Client: The target is an RND transporter from Burkholderiales.

Target sequence: MKHFTTLIATLVTSAAFAQAGPPATEAEVRKVDKDAGKITLKHGEIKNLDMPAMSMVFQVKDKTLLDKVKPGDKVSFTADKIDGAYTVLSIEPAR

Starting minibinder sequence: SNLSPKDRAIAEAYIAKAVEKAKKAKSVAELKKIGVDTVKAFLRKIGRADEVDENVEQFTEAFDEAVEMHGGKMTPKLVEFLLVGQLIS

Predicted structure:
Amino acid sequence: MKHFTTLIATLVTSAAFAQAGPPATEAEVRKVDKDAGKITLKHGEIKNLDMPAMSMVFQVKDKTLLDKVKPGDKVSFTADKIDGAYTVLSIEPAR
Amino acid sequence: SNLSPKDRAIAEAYIAKAVEKAKKAKSVAELKKIGVDTVKAFLRKIGRADEVDENVEQFTEAFDEAVEMHGGKMTPKLVEFLLVGQLIS
Repeated sequence: MKHFTTLIATLVTSAAFAQAGPPATEAEVRKVDKDAGKITLKHGEIKNLDMPAMSMVFQVKDKTLLDKVKPGDKVSFTADKIDGAYTVLSIEPAR
Repeated sequence: SNLSPKDRAIAEAYIAKAVEKAKKAKSVAELKKIGVDTVKAFLRKIGRADEVDENVEQFTEAFDEAVEMHGGKMTPKLVEFLLVGQLIS
């Protein structure tokens, strides 16, 4: 009788200097204003901003981010505060 | 944002005053009034009074949605987020 279960505990060490951008947040697109470079998102908690779930207007750093989204879309996005404005850095349709 | 650097500085000052008032507020209704009054006062200050009605409507909808999402509650910090989004973003 023999059985061997080897548990290899993989210690995941994060390199602080190589971390990706801010964590992604799920949202629903409420409004898109491509000419102004603005999007209204009903979003979950944005942890890097200490922002609770709410619906809010964001500017976008790059207006072409708005080409792939429309009102009613479920999205995953990242954001930061840039020059006093809450700014979408990336946005992708969610599955 | 669509604001000049001068107008953004004005917005930030109005928002800071609104947050100080909000810390002393005793009801959700008072928080809403502080926010609405701030939107009106700022837009009138920068010569955009013709945009007041639309911006108040948008702010009110976002405020009411945030209250619903938070079980009928509102905080000075949430009011600050709403005002920055409405006036600066």

Consultant: Every structure and binding change here is a computational prediction, not an observation.

Client: True or false: compared with the starting design, M69F/H70E changes predicted binding very little.

Consultant: False; it deteriorates sharply. In binder helix 3, F69 keeps methionine's contacts with target K42, A53 and M54, but E70 loses histidine's hydrogen bond to the target's A53 backbone. That loss may matter, though the trial cannot separate the mutations.

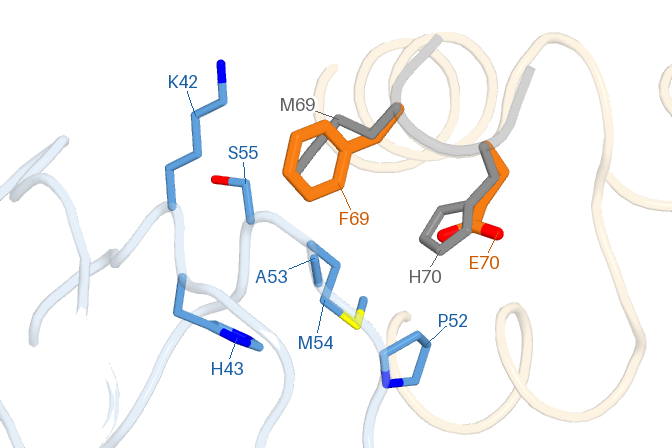
M69F/H70E near target K42, A53 and M54, with old side chains gray, new ones orange and target residues blue. Only one of the repeated predictions is pictured each time, with dashes for its possible hydrogen bonds; the text follows the consensus of the predictions, so the two can differ.

Client: Is modelled binding gained or reduced with R8Y/L82Y?

Consultant: Greatly reduced. In binder helix 1, Y8 rests against target G84, giving up arginine's hydrogen bond to the target's D83 backbone. In helix 4, Y82 keeps leucine's contact with target M54 and adds a hydrogen bond to the target's S55 backbone. Either mutation could be responsible.

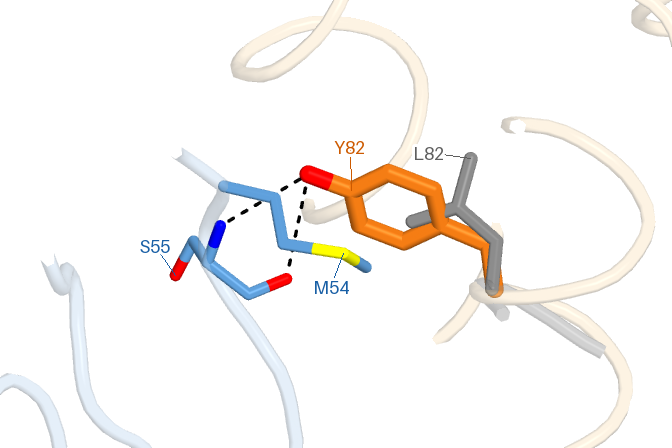
L82Y beside target M54 and S55.

Client: Say whether Q58Y hurts or helps predicted binding.

Consultant: Neither. In binder helix 3, glutamine only grazes target K31, whereas tyrosine lies against it, and binder E61 gains a salt bridge to that lysine. The added contacts bring no clear benefit.

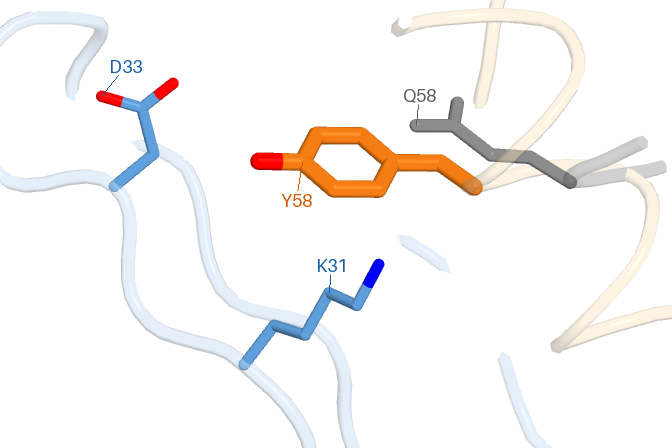
Q58Y near target K31 and D33.

Client: What is the expected affinity change for G85I/I88L?

Consultant: A decrease. In binder helix 4, I85 meets target M54 and M56, while L88 loses isoleucine's hold on target G84 and A85. The binder shifts, gaining a salt bridge to target D50 but losing hydrogen bonds to target Q59 and D83. Bulk in place of glycine may force that movement, but neither mutation is isolated.

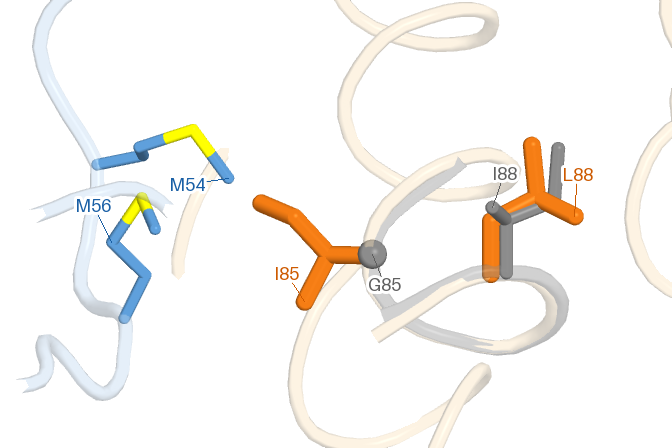
G85I/I88L near target M54 and M56, with the old binder laid onto the new pose.

Client: True or false: L82Y alone makes little difference to computed binding.

Consultant: False; it falls steeply, so this mutation could account for the R8Y/L82Y result. Tyrosine again touches target M54 and S55 and bonds to the latter's backbone, while binder S89 loses contact with target F58. Perhaps the rigid ring fits against the methionine less well than leucine does.

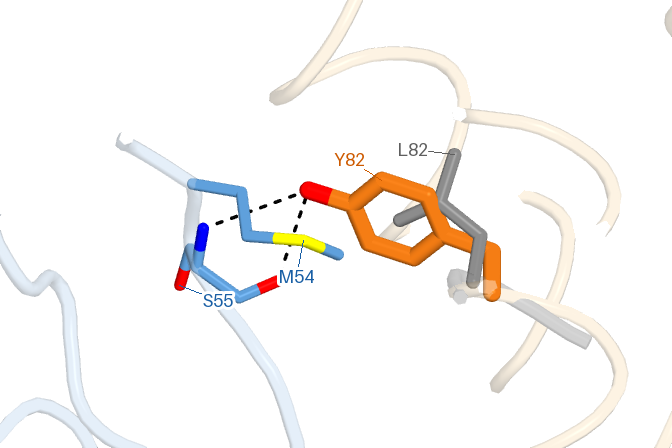
L82Y with target M54 and S55.

Client: Is predicted binding gained or reduced with G85A?

Consultant: Neither; it is about unchanged. Alanine reaches target M56, which glycine hardly meets, so a methyl group seems tolerated. Binder S89 parts from target F58 here too, suggesting that this loss alone does not explain the cost of L82Y.

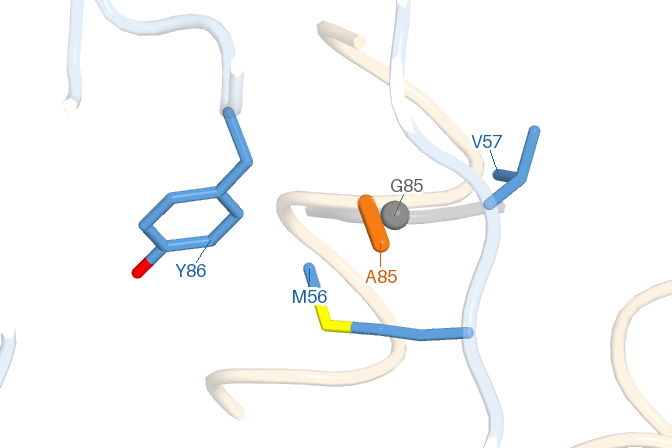
G85A near target M56, V57 and Y86.

Client: Does H70Y/F81N hurt or help modelled binding?

Consultant: It hurts badly. Binder Y70 preserves the hydrogen bond to the target's A53 backbone. In helix 4, F81 nestles among target M51, P52, M54 and Y86; asparagine loses the proline and trades packing against the tyrosine for a hydrogen bond. A small polar group probably suits this greasy patch poorly, although H70Y may contribute.

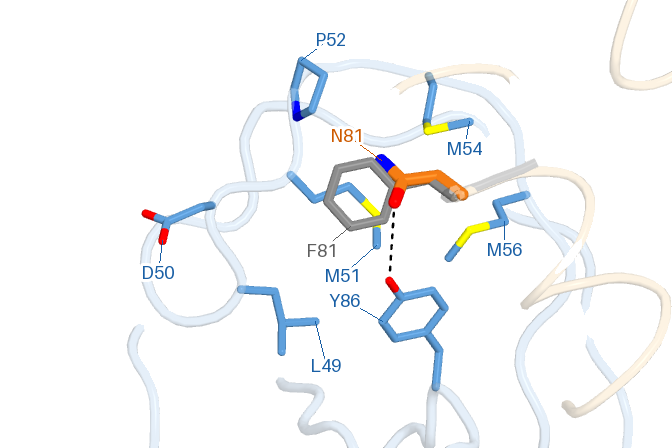
F81N among target M51, P52, M54 and Y86.

Client: What affinity change is expected for E12R?

Consultant: None to speak of. This helix 1 position goes from brushing target G84 to brushing target D83. Binder R8 loses its contacts with that aspartate, which hints that they are dispensable.

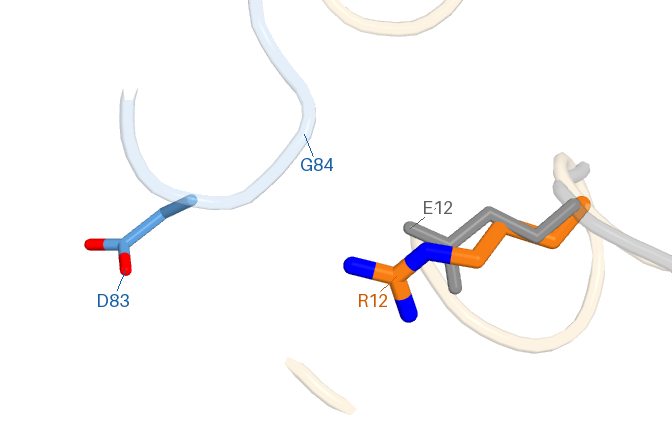
E12R near target D83 and G84.

Client: True or false: H70W/F81V leaves predicted binding much the same.

Consultant: False; it deteriorates severely. Binder W70 retains the bond to the target's A53 backbone and adds packing against target P52 and A53. Binder V81, however, falls short of the proline that phenylalanine reaches.

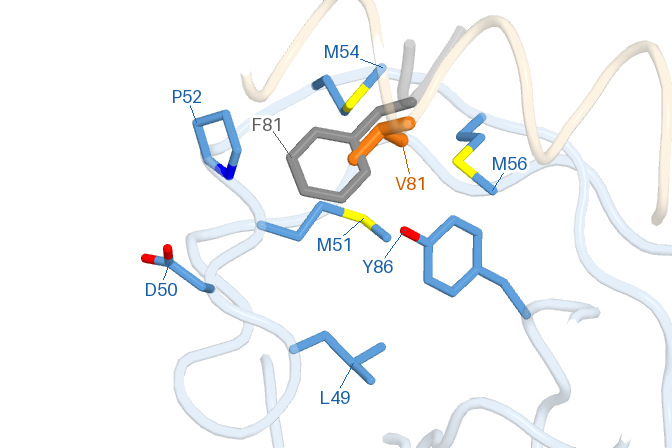
F81V among target M51, P52, M54 and Y86.

Client: Is computed binding gained or reduced with F81V alone?

Consultant: Heavily reduced, even with binder H70 intact. Valine still touches target M51, M54 and Y86 but misses target P52. Being hydrophobic is apparently insufficient: the patch seems to need the breadth of the phenyl ring.

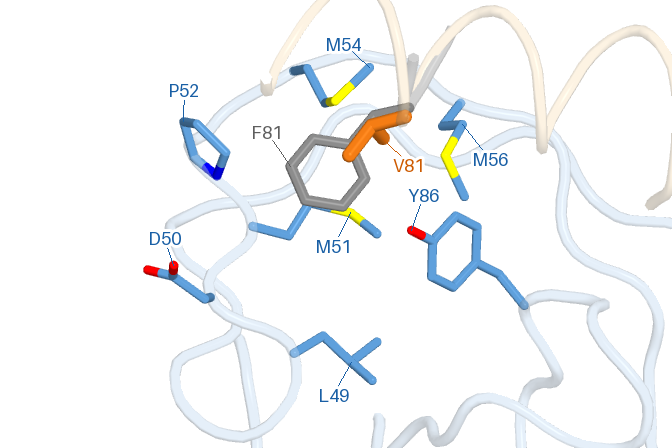
F81V facing target M51, P52, M54 and Y86.

Client: Say whether S89N hurts or helps predicted binding.

Consultant: It helps, and this variant replaces the start as the working design. At the binder's C-terminus, serine hydrogen-bonds to the target's Y86 backbone and, through its own backbone, to target K38. Asparagine keeps both bonds, adds one to the target's V57 backbone, and leans on target Y86 instead of F58. Its longer amide, both donor and acceptor, plausibly bridges the two strands better. Contacts elsewhere also rearrange, including a new salt bridge from binder K77 to target D50.

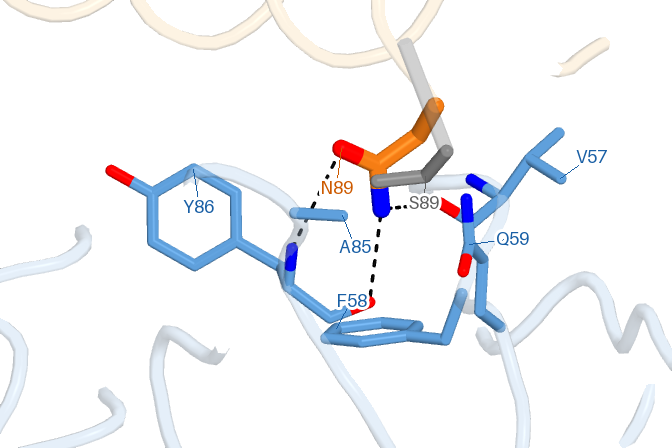
S89N beside target V57, F58 and Y86.

Client: What is the expected affinity change for E65D/N89S against this working design?

Consultant: A decrease. In binder helix 3, D65 keeps the salt bridge to target R30 and hydrogen bond to target S55, but the shorter side chain leaves target K42. Restoring serine forfeits the bond to target V57. That reversal may explain the decline, so aspartate's own effect is uncertain.

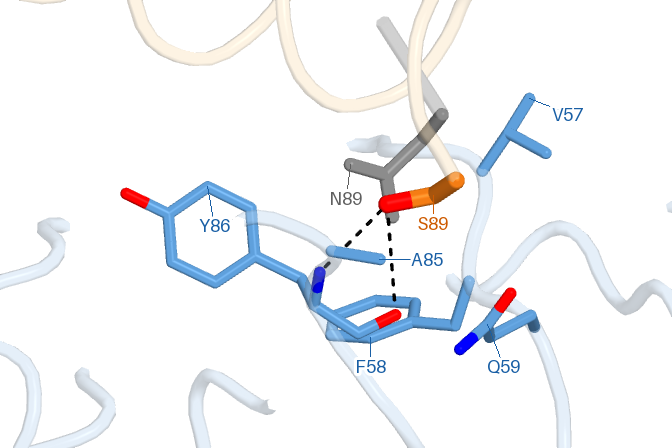
N89S beside target V57, F58 and Y86.

Client: True or false: F81D/N89S changes modelled binding very little.

Consultant: False; it drops sharply. Serine again gives up target V57. Binder D81 hydrogen-bonds to target Y86 but loses much of the ring's packing, including that with target P52 and M56. Placing a charge among methionines is probably costly.

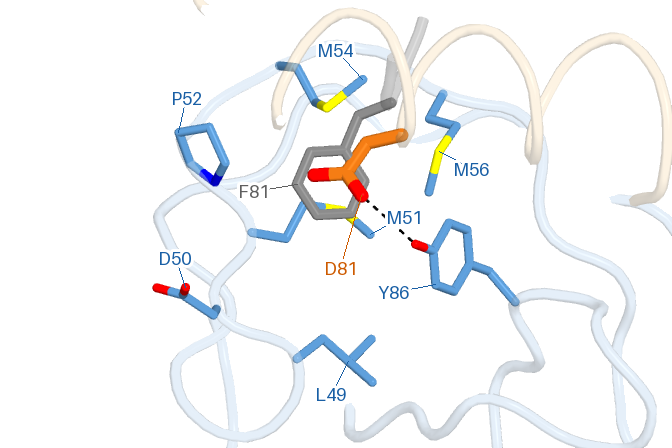
F81D among target M51, P52, M54, M56 and Y86.

Client: Is predicted binding gained or reduced with R8L/A66T?

Consultant: Gained, and both mutations join S89N in the working design. In binder helix 3, A66 has no lasting target contact, whereas threonine sits against target M54 and hydrogen-bonds to the target's S55 backbone. Binder L8 gives up arginine's bonds to the backbone of target D83 and G84. Threonine's methyl and hydroxyl offer the likelier explanation, but neither mutation is isolated.

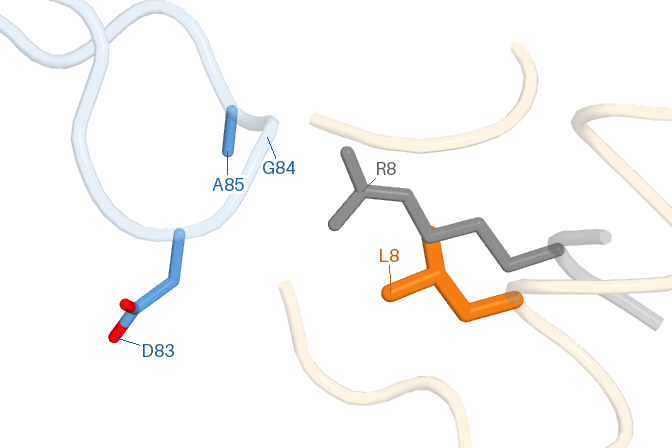
R8L near target D83, G84 and A85.

Client: Does F81D alone hurt or help the working design's computed binding?

Consultant: It hurts greatly, even with binder N89 present. Aspartate keeps target M54 but loses target M51 and P52. Its hydrogen bond to target Y86 seems a poor exchange for the ring's nonpolar contact.

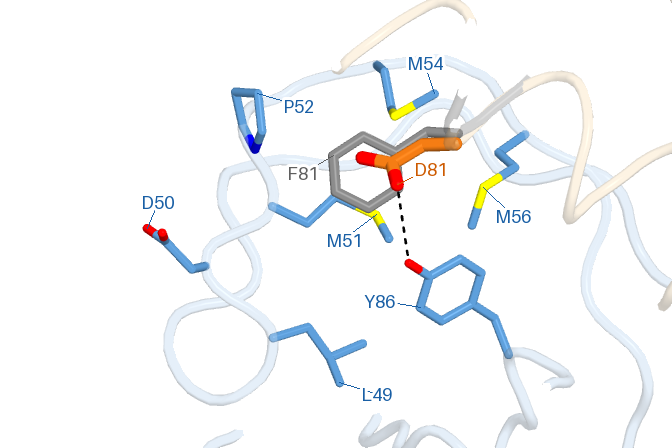
F81D facing target M51, P52, M54 and Y86.

Client: What affinity change is expected for E65K/F81M?

Consultant: A decrease. Binder K65 puts a positive charge near target R30, replacing a salt bridge, although binder E61 now pairs with that arginine. Binder M81 holds target M51, P52 and M54 but loses target Y86. Charge repulsion and lost aromatic packing could both contribute.

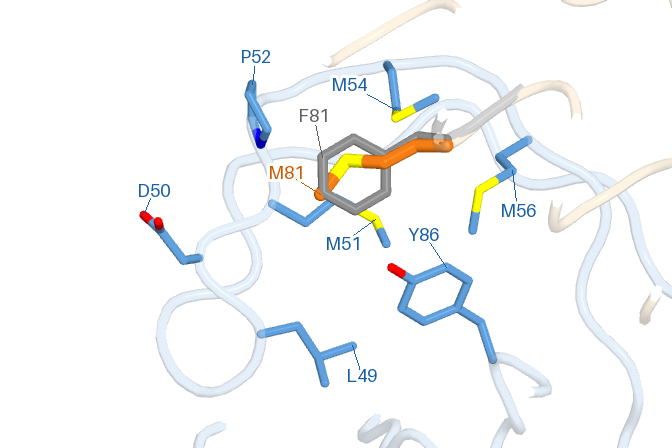
F81M among target M51, P52, M54 and Y86.

Client: Which design ranks highest overall?

Consultant: The R8L/A66T/S89N variant. It is predicted to bind far better than the start, and its interface is modelled with confidence.

Its sequence: SNLSPKDLAIAEAYIAKAVEKAKKAKSVAELKKIGVDTVKAFLRKIGRADEVDENVEQFTEAFDETVEMHGGKMTPKLVEFLLVGQLIN

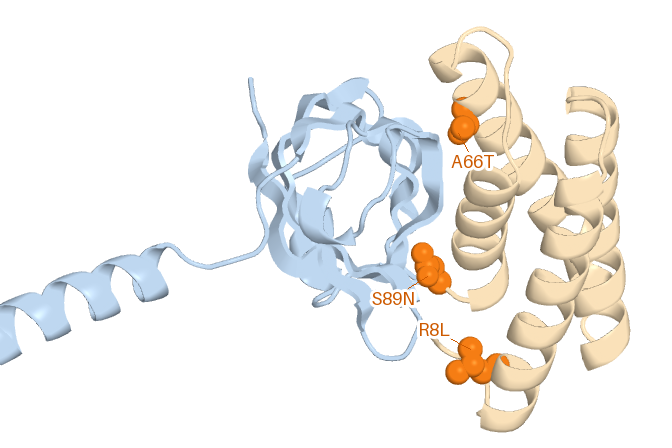
The whole final complex, with the target pale blue, the binder pale orange and the R8L/A66T/S89N side chains as orange spheres.

Client: What does this target want from a binder?

Consultant: The predictions favor nonpolar cover from helix 4 over target M51, P52, M54 and Y86. That means phenylalanine at binder position 81 and leucine at 82, with binder L78 and V84 packing alongside.

Around that patch, they favor compact polar side chains that reach the target's backbone: asparagine at binder position 89 for target V57 and Y86, and probably threonine at 66 for target S55, though its gain comes paired with R8L. Binder E65, opposite target R30, and H70, bonded to target A53, look worth keeping, but that evidence comes only from combined mutations.

They disfavor small or polar residues at binder position 81, tyrosine at 82 and, less certainly, bulk at 85 or positive charge at 65. An extra hydrogen bond is unlikely to pay if it costs the fit against the hydrophobic patch.